Engineer: The surface this nanobody covers is a mostly loop-built stretch at the N-terminal end of the target, a BspA family leucine-rich repeat surface protein from Campylobacter.

Target sequence: MDTSAITDMSNLFLRAKRTNFSGIESWDTSNVITMEGMFARCTRFNIPIRCWNVNSIENMESMFNGAKIFNQSLDKWRPVNLKN

Starting nanobody: QVQLQESGGGLVQAGGSLRLSCAASGSTYPLELVGWYRQAPGKQRELVAVIFDENTTYADSVKGRFTISRDNAKNTVYLQMDSLRPEDTAVYYCNADLDDGSGEEYWGQGTQVTVSS

Modelled complex:
């Protein structure tokens, strides 16, 4: 899925129970402004999203709230515009 | 064997409305992550709306005019397009996966939308 036209991914996967999100690691997130709650309550989510470009993101509030098994490195993330 | 089929395209005057449908055949699993794309002649395909379960998002160019929705009983996703403009003229494609754990992605063959001035 080519996501380059999307700026608002808030709650997109809220409460998703699937284990296979393959392909989302390659999404173009460079224009995304908010990921608020995007993976909230995703109890089986553990996809490597380390390489996402998060430079435009202003809001990540509750992005992983309740994502019980999420254990991926975010060490490359540079959310320089982050406000929440 | 899983196949997506779009319908509901056609010719409409500016300011008019159309509703596109996307349905799956060849599986009993629900459509889950569904995107509507459009491609105008000579342009790159662009994503205009996404639905996952009950959660939606839109490209800025269509926000407030287009509404994506789903009917779980019919395993069908809709794109309601209101206040249509000539620049909305394109072939519209449905792209989806199923709630079957595979992560496999399917494309429809497209439906033409033409908006005359």
């Amino acid at each position: 899925m080519d996501t380059s036209a999307i700026t608002d991914m808030s709650n997109l996967f809220l409460r998703a129970k699937r284990t296979n999100f393959s392909g989302i690691e390659s999404w173009d997130t460079s224009n995304v402004i908010t990921m608020e709650g995007m993976f909230a309550r995703c109890t089986r989510f553990n996809i490597p999203i380390r390489c996402w470009n998060v430079n435009s993101i202003e809001n990540m509030e509750s992005m992983f709230n309740g994502a019980k098994i999420f254990n991926q490195s975010l060490d490359k993330w540079r959310p320089v515009n982050l406000k929440n | 064997q899983v196949q997506l089929q779009e319908s509901g395209g056609g010719l409409v005057q500016a300011g008019g409305s159309l509703r596109l449908s996307c349905a799956a055949s060849g599986s009993t699993y629900p459509l889950e992550l569904v995107g509507w794309y459009r491609q105008a002649p000579g342009k790159q395909r662009e994503l205009v709306a996404v639905i996952f379960d009950e959660n939606t998002t839109y490209a800025d160019s269509v926000k407030g005019r287009f509404t994506i929705s789903r009917d779980n009983a019919k395993n069908t996703v809709y794109l309601q397009m209101d206040s249509l403009r000539p620049e909305d003229t394109a072939v519209y494609y449905c792209n989806a996966d199923l709630d079957d754990g595979s992560g496999e992605e399917y494309w429809g063959q497209g439906t033409q939308v033409t908006v005359s001035s």

Analyst: That surface mixes hydrophobic side chains, exposed backbone and charged groups such as R18. Numbering is sequential along each chain, not an antibody scheme; the residues discussed below 30 are the target's, and those above are the binder's. All structures and binding effects here are computed, and only experiments could confirm them.

Engineer: With the starting design as the baseline, what about F to Y at position 52 in CDR2, plus N to Y at position 95 in CDR3?

Analyst: The pair is predicted to weaken binding. In the baseline, F52 rests against target F13, A16 and R18, while N95 only grazes M1. The variant has no reliable pose, and the substitutions' effects cannot be separated.

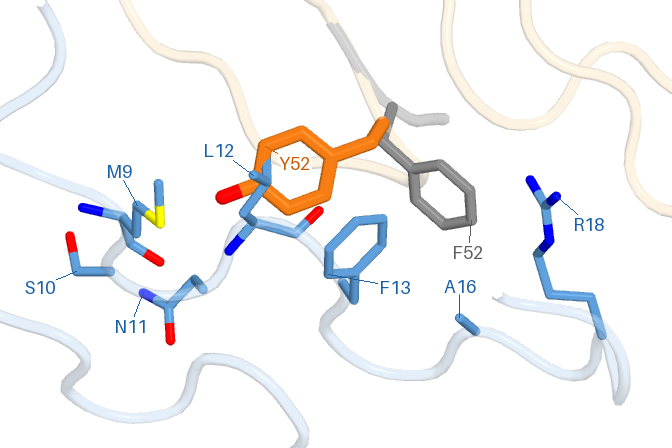
F to Y at position 52, overlaid on the baseline pose near target F13, A16 and R18, with the old side chain gray, the new orange and the target blue. Each close-up shows one of several predicted models, with close polar atoms joined by dashes; a bond that most other predictions lack is treated as absent in the text.

Engineer: L to E at position 33, in CDR1?

Analyst: Predicted binding is weaker. L33 lies against target M1 and F13, and a charge probably suits that oily patch poorly, though no dependable pose shows this.

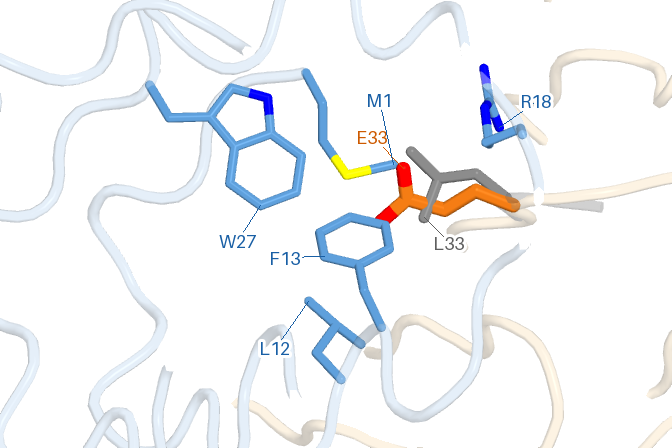
L to E at position 33, overlaid on the baseline pose near target M1 and F13.

Engineer: A to R at position 59, in CDR2?

Analyst: This is predicted to weaken binding. A59 just brushes target A5 and I6. Arginine may be too large there, but its placement is uncertain.

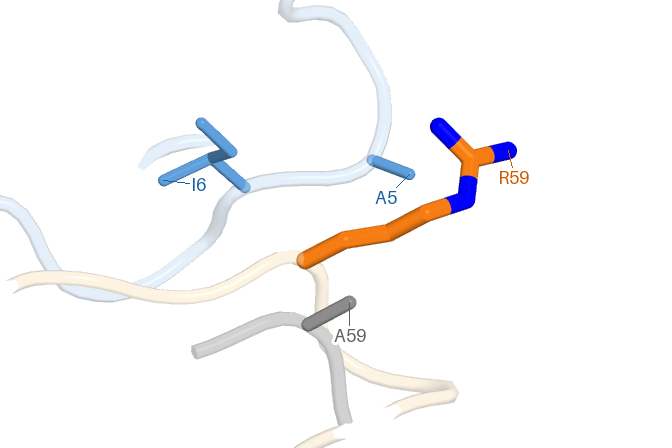
A to R at position 59, with target A5 and I6.

Engineer: N to D at position 55, also in CDR2?

Analyst: Binding is predicted to weaken. N55 hydrogen-bonds to the backbone of target N11 and L12. The variant's pose is unresolved, but aspartate lacks the amide's hydrogen-bond donor, which may matter.

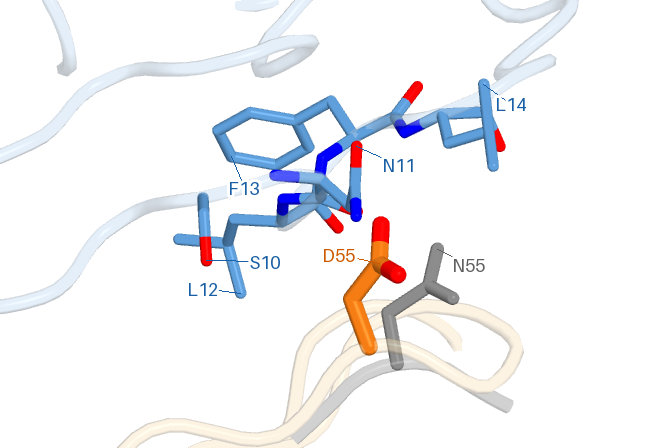
N to D at position 55, overlaid on the baseline pose near target N11 and L12.

Engineer: L to I at position 33?

Analyst: Predicted binding is weaker, with no trustworthy pose. Isoleucine is hydrophobic too but branches nearer the backbone, so leucine's fit against the target may depend on shape.

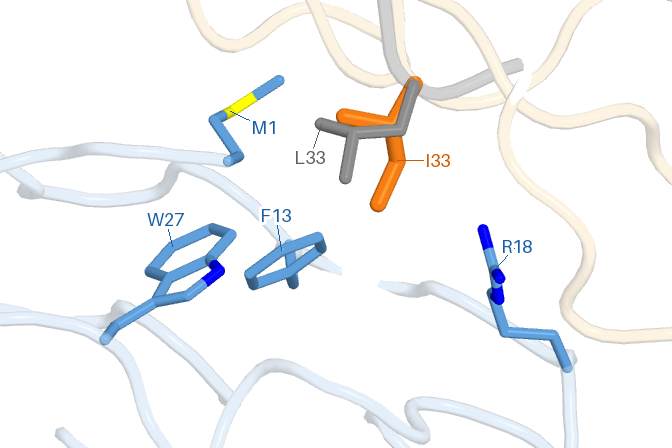
L to I at position 33, overlaid on the baseline pose near target M1 and F13.

Engineer: F to Q at position 52?

Analyst: It is predicted to weaken binding, and the complex is poorly defined. Glutamine presumably cannot replace the ring's broad contact with target F13, A16 and R18.

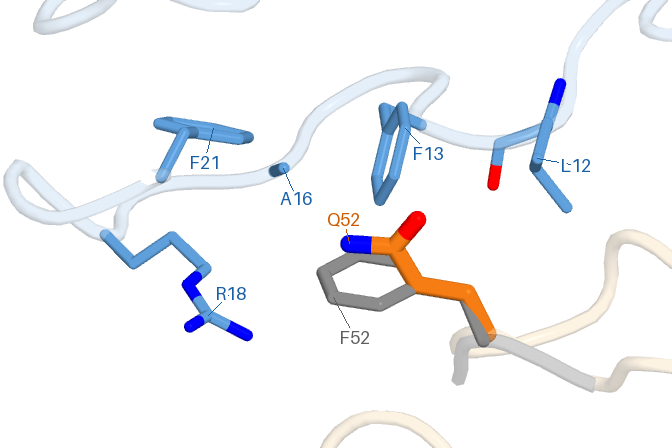
F to Q at position 52, overlaid on the baseline pose near target F13, A16 and R18.

Engineer: L to M at position 33, with S to E at position 102 in CDR3?

Analyst: Together they give weaker predicted binding and no settled pose. The variant replaces both the leucine beside target M1 and F13 and a serine whose backbone bonds to N20. Either change could be responsible.

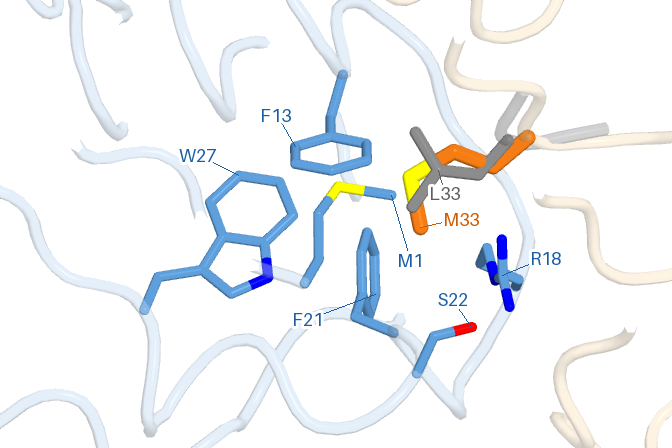
L to M at position 33, with target M1, F13 and W27.

Engineer: E to N at position 32, in CDR1?

Analyst: Predicted binding is much stronger, and this becomes the baseline. E32 forms a salt bridge with target R18, whereas N32 hydrogen-bonds to both R18 and S22. Binder N55 also reaches the L14 backbone and T57 settles against L12, although D97 loses its R18 salt bridge and Y37 its M1 contact. The shorter, neutral amide seems to let the interface seat better.

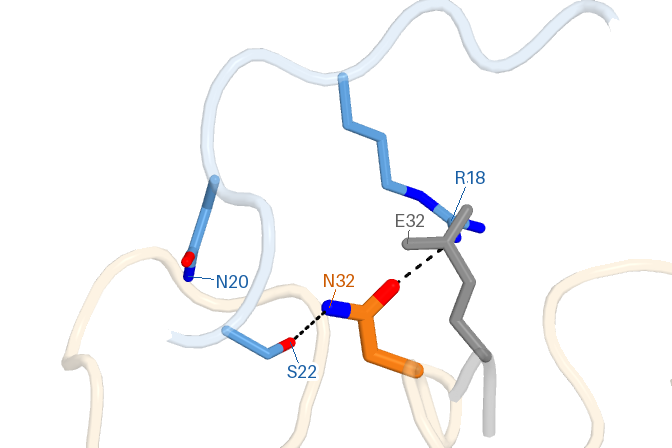
E to N at position 32, with target R18, N20 and S22.

Engineer: N to K at position 95?

Analyst: That is predicted to weaken binding. Both side chains merely skim target M1. Binder D53 gains a bond to the K17 backbone, but N32 loses its bond to R18, so the cost may be indirect.

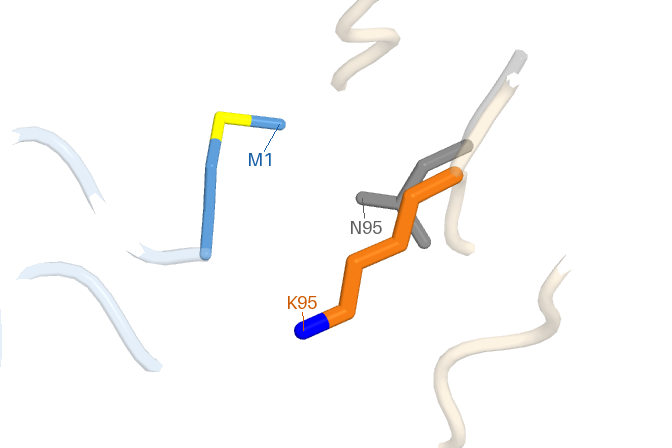
N to K at position 95, with target M1.

Engineer: G to A at position 35, in CDR1?

Analyst: Predicted binding is far weaker, without a credible pose. G35 makes only glancing contact with target M1. Even a methyl group may crowd that spot or disturb the nanobody's own packing.

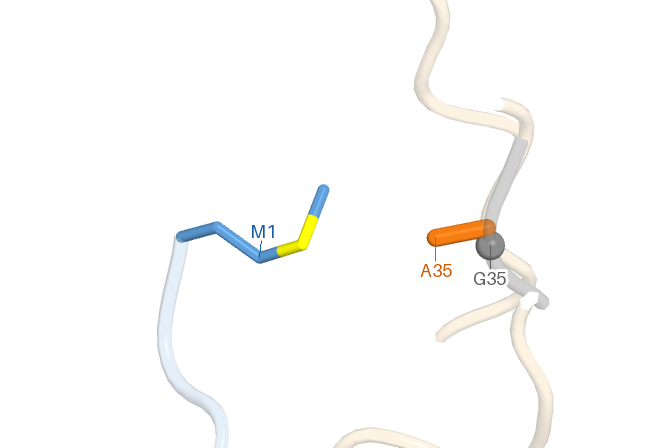
G to A at position 35, with target M1.

Engineer: F to Y at position 52, by itself?

Analyst: This is predicted to strengthen binding and is carried forward. The ring gives up target R18 but keeps F13 and A16, and tyrosine, with its added hydroxyl, bonds to the N20 backbone. Binder N32 gains a bond to N20, and D97 meets S22. The earlier variant with Y52 had both Y95 and E32, so either could explain the contrast.

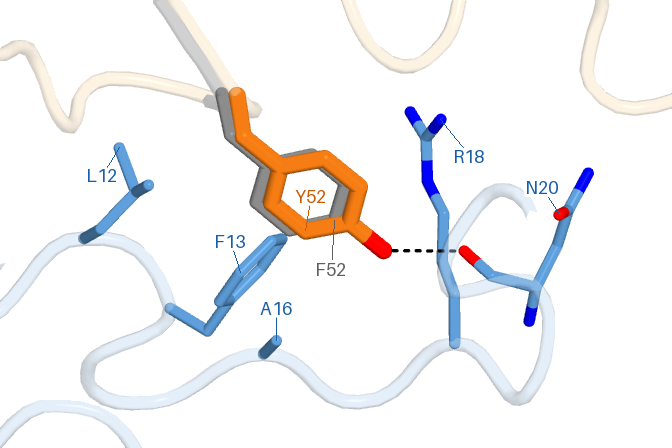
F to Y at position 52, with target F13, A16, R18 and N20.

Engineer: D to E at position 53 in CDR2, with G to R at position 103 in CDR3?

Analyst: Predicted binding is stronger, making this the baseline. D53 forms a salt bridge with target R18; the longer E53 instead lies along A16, K17 and R18, bonding to the backbone of the last two. G103 has no lasting contact, while R103 forms a salt bridge with E25 on a target helix. Binder Y52 also gains F21, and L33 loses F13. Either substitution, or both, could supply the benefit.

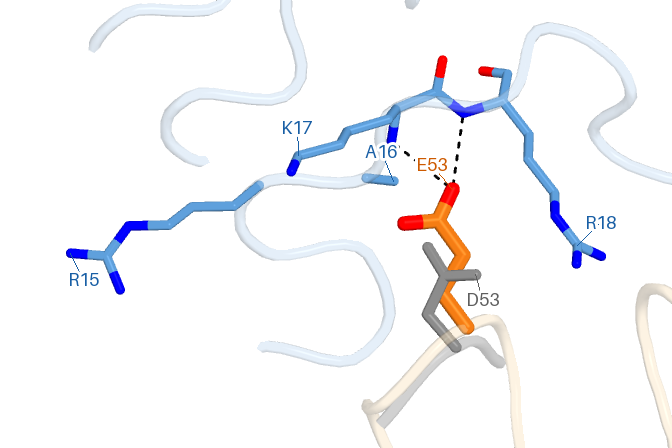
D to E at position 53, with target A16, K17 and R18.

Engineer: T to N at position 57, in CDR2?

Analyst: It is predicted to weaken binding greatly. N57 keeps threonine's bond to the target D8 backbone and its L12 contact, and adds S10 and M9. However, binder Y52 loses F21, D60 loses T7, and S102 loses N20. The local gains may pull the wider interface out of alignment.

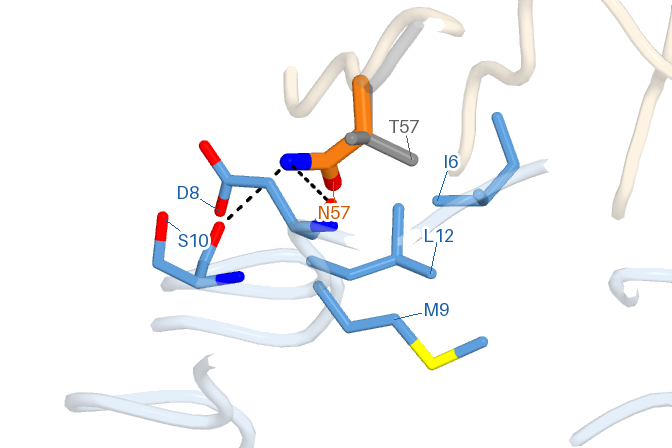
T to N at position 57, with target D8, M9, S10 and L12.

Engineer: N to K at position 32, with L to I at position 98 in CDR3?

Analyst: Predicted binding is much weaker. N32 bonds to target R18, S22 and the N20 backbone, whereas K32 hardly reaches R18, whose positive charge it shares. I98 lacks L98's backbone bond to N20, and binder Y52 loses N20 too. The disrupted polar network is a plausible cause, though neither substitution is isolated.

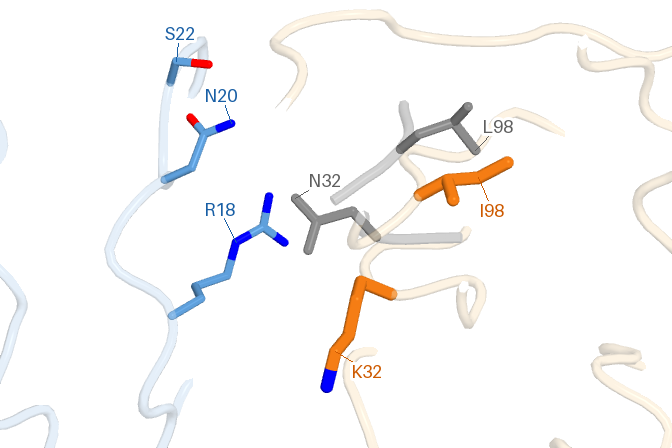
N to K at position 32 and L to I at position 98, with target R18, N20 and S22.

Engineer: D to G at position 99, in CDR3?

Analyst: Predicted binding is essentially unchanged, and the baseline stays. Glycine drops D99's salt bridge with target R18, and binder L98 and S102 lose their backbone bonds to N20. The contacts don't explain why this costs so little.

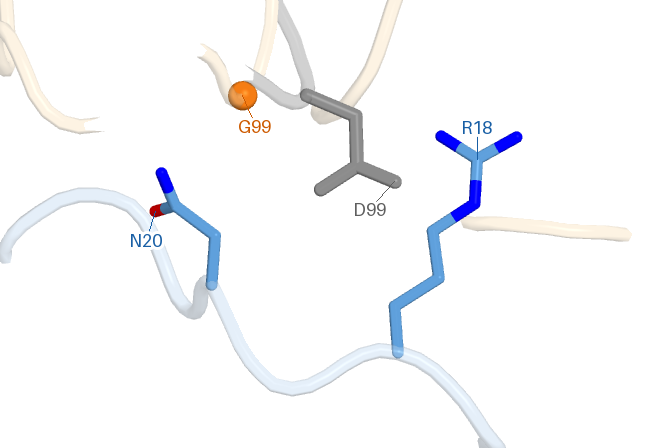
D to G at position 99, with target R18 and N20.

Engineer: N to Y at position 32, with R to G at position 103?

Analyst: These are predicted to weaken binding sharply, leaving no convincing pose. A bulky ring replaces the amide among target R18, N20 and S22, and glycine cannot pair with E25. Their separate costs are unknown.

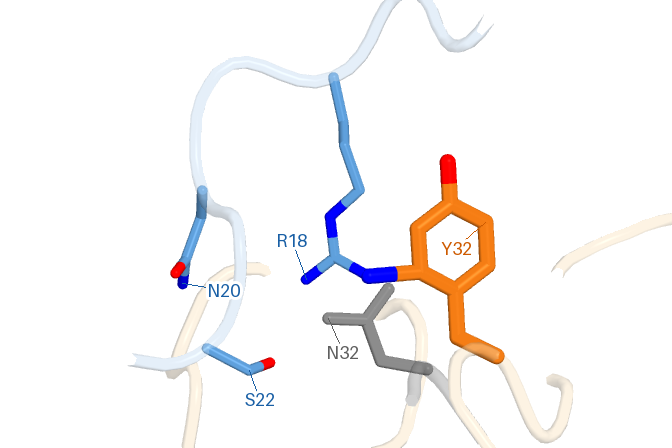
N to Y at position 32, with target R18, N20 and S22.

Engineer: Which design is best overall?

Analyst: The one with N32, Y52, E53 and R103. Its modelled interface is confident, and predicted binding is much stronger than at the start.

Final sequence: QVQLQESGGGLVQAGGSLRLSCAASGSTYPLNLVGWYRQAPGKQRELVAVIYEENTTYADSVKGRFTISRDNAKNTVYLQMDSLRPEDTAVYYCNADLDDGSREEYWGQGTQVTVSS

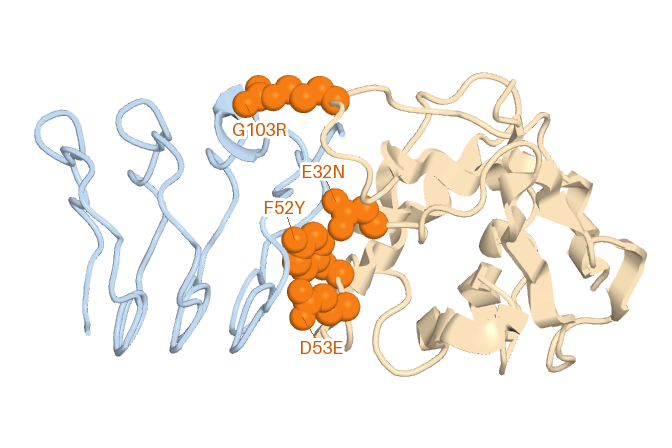
The final complex, with the target pale blue, the binder pale orange and side chains that differ from the start as orange spheres.

Engineer: What does this target want from a binder?

Analyst: The predictions favor a compact, neutral amide at binder position 32, linking target R18, N20 and S22, and tyrosine at 52, covering F13, A16 and F21 while bonding to backbone. Hydrophobic L33, L47 and V50 surround target M1, while N55 and T57 hold the backbone between D8 and L14. E53 along the target's loop and R103 facing E25 are favored as a pair.

The predictions argue against enlarging G35 or A59, putting a charge at 33, 55 or 95, and making even conservative swaps at 33 or 57. Salt bridges to R18 appear dispensable; hydrogen bonds that fit the whole interface seem to matter more.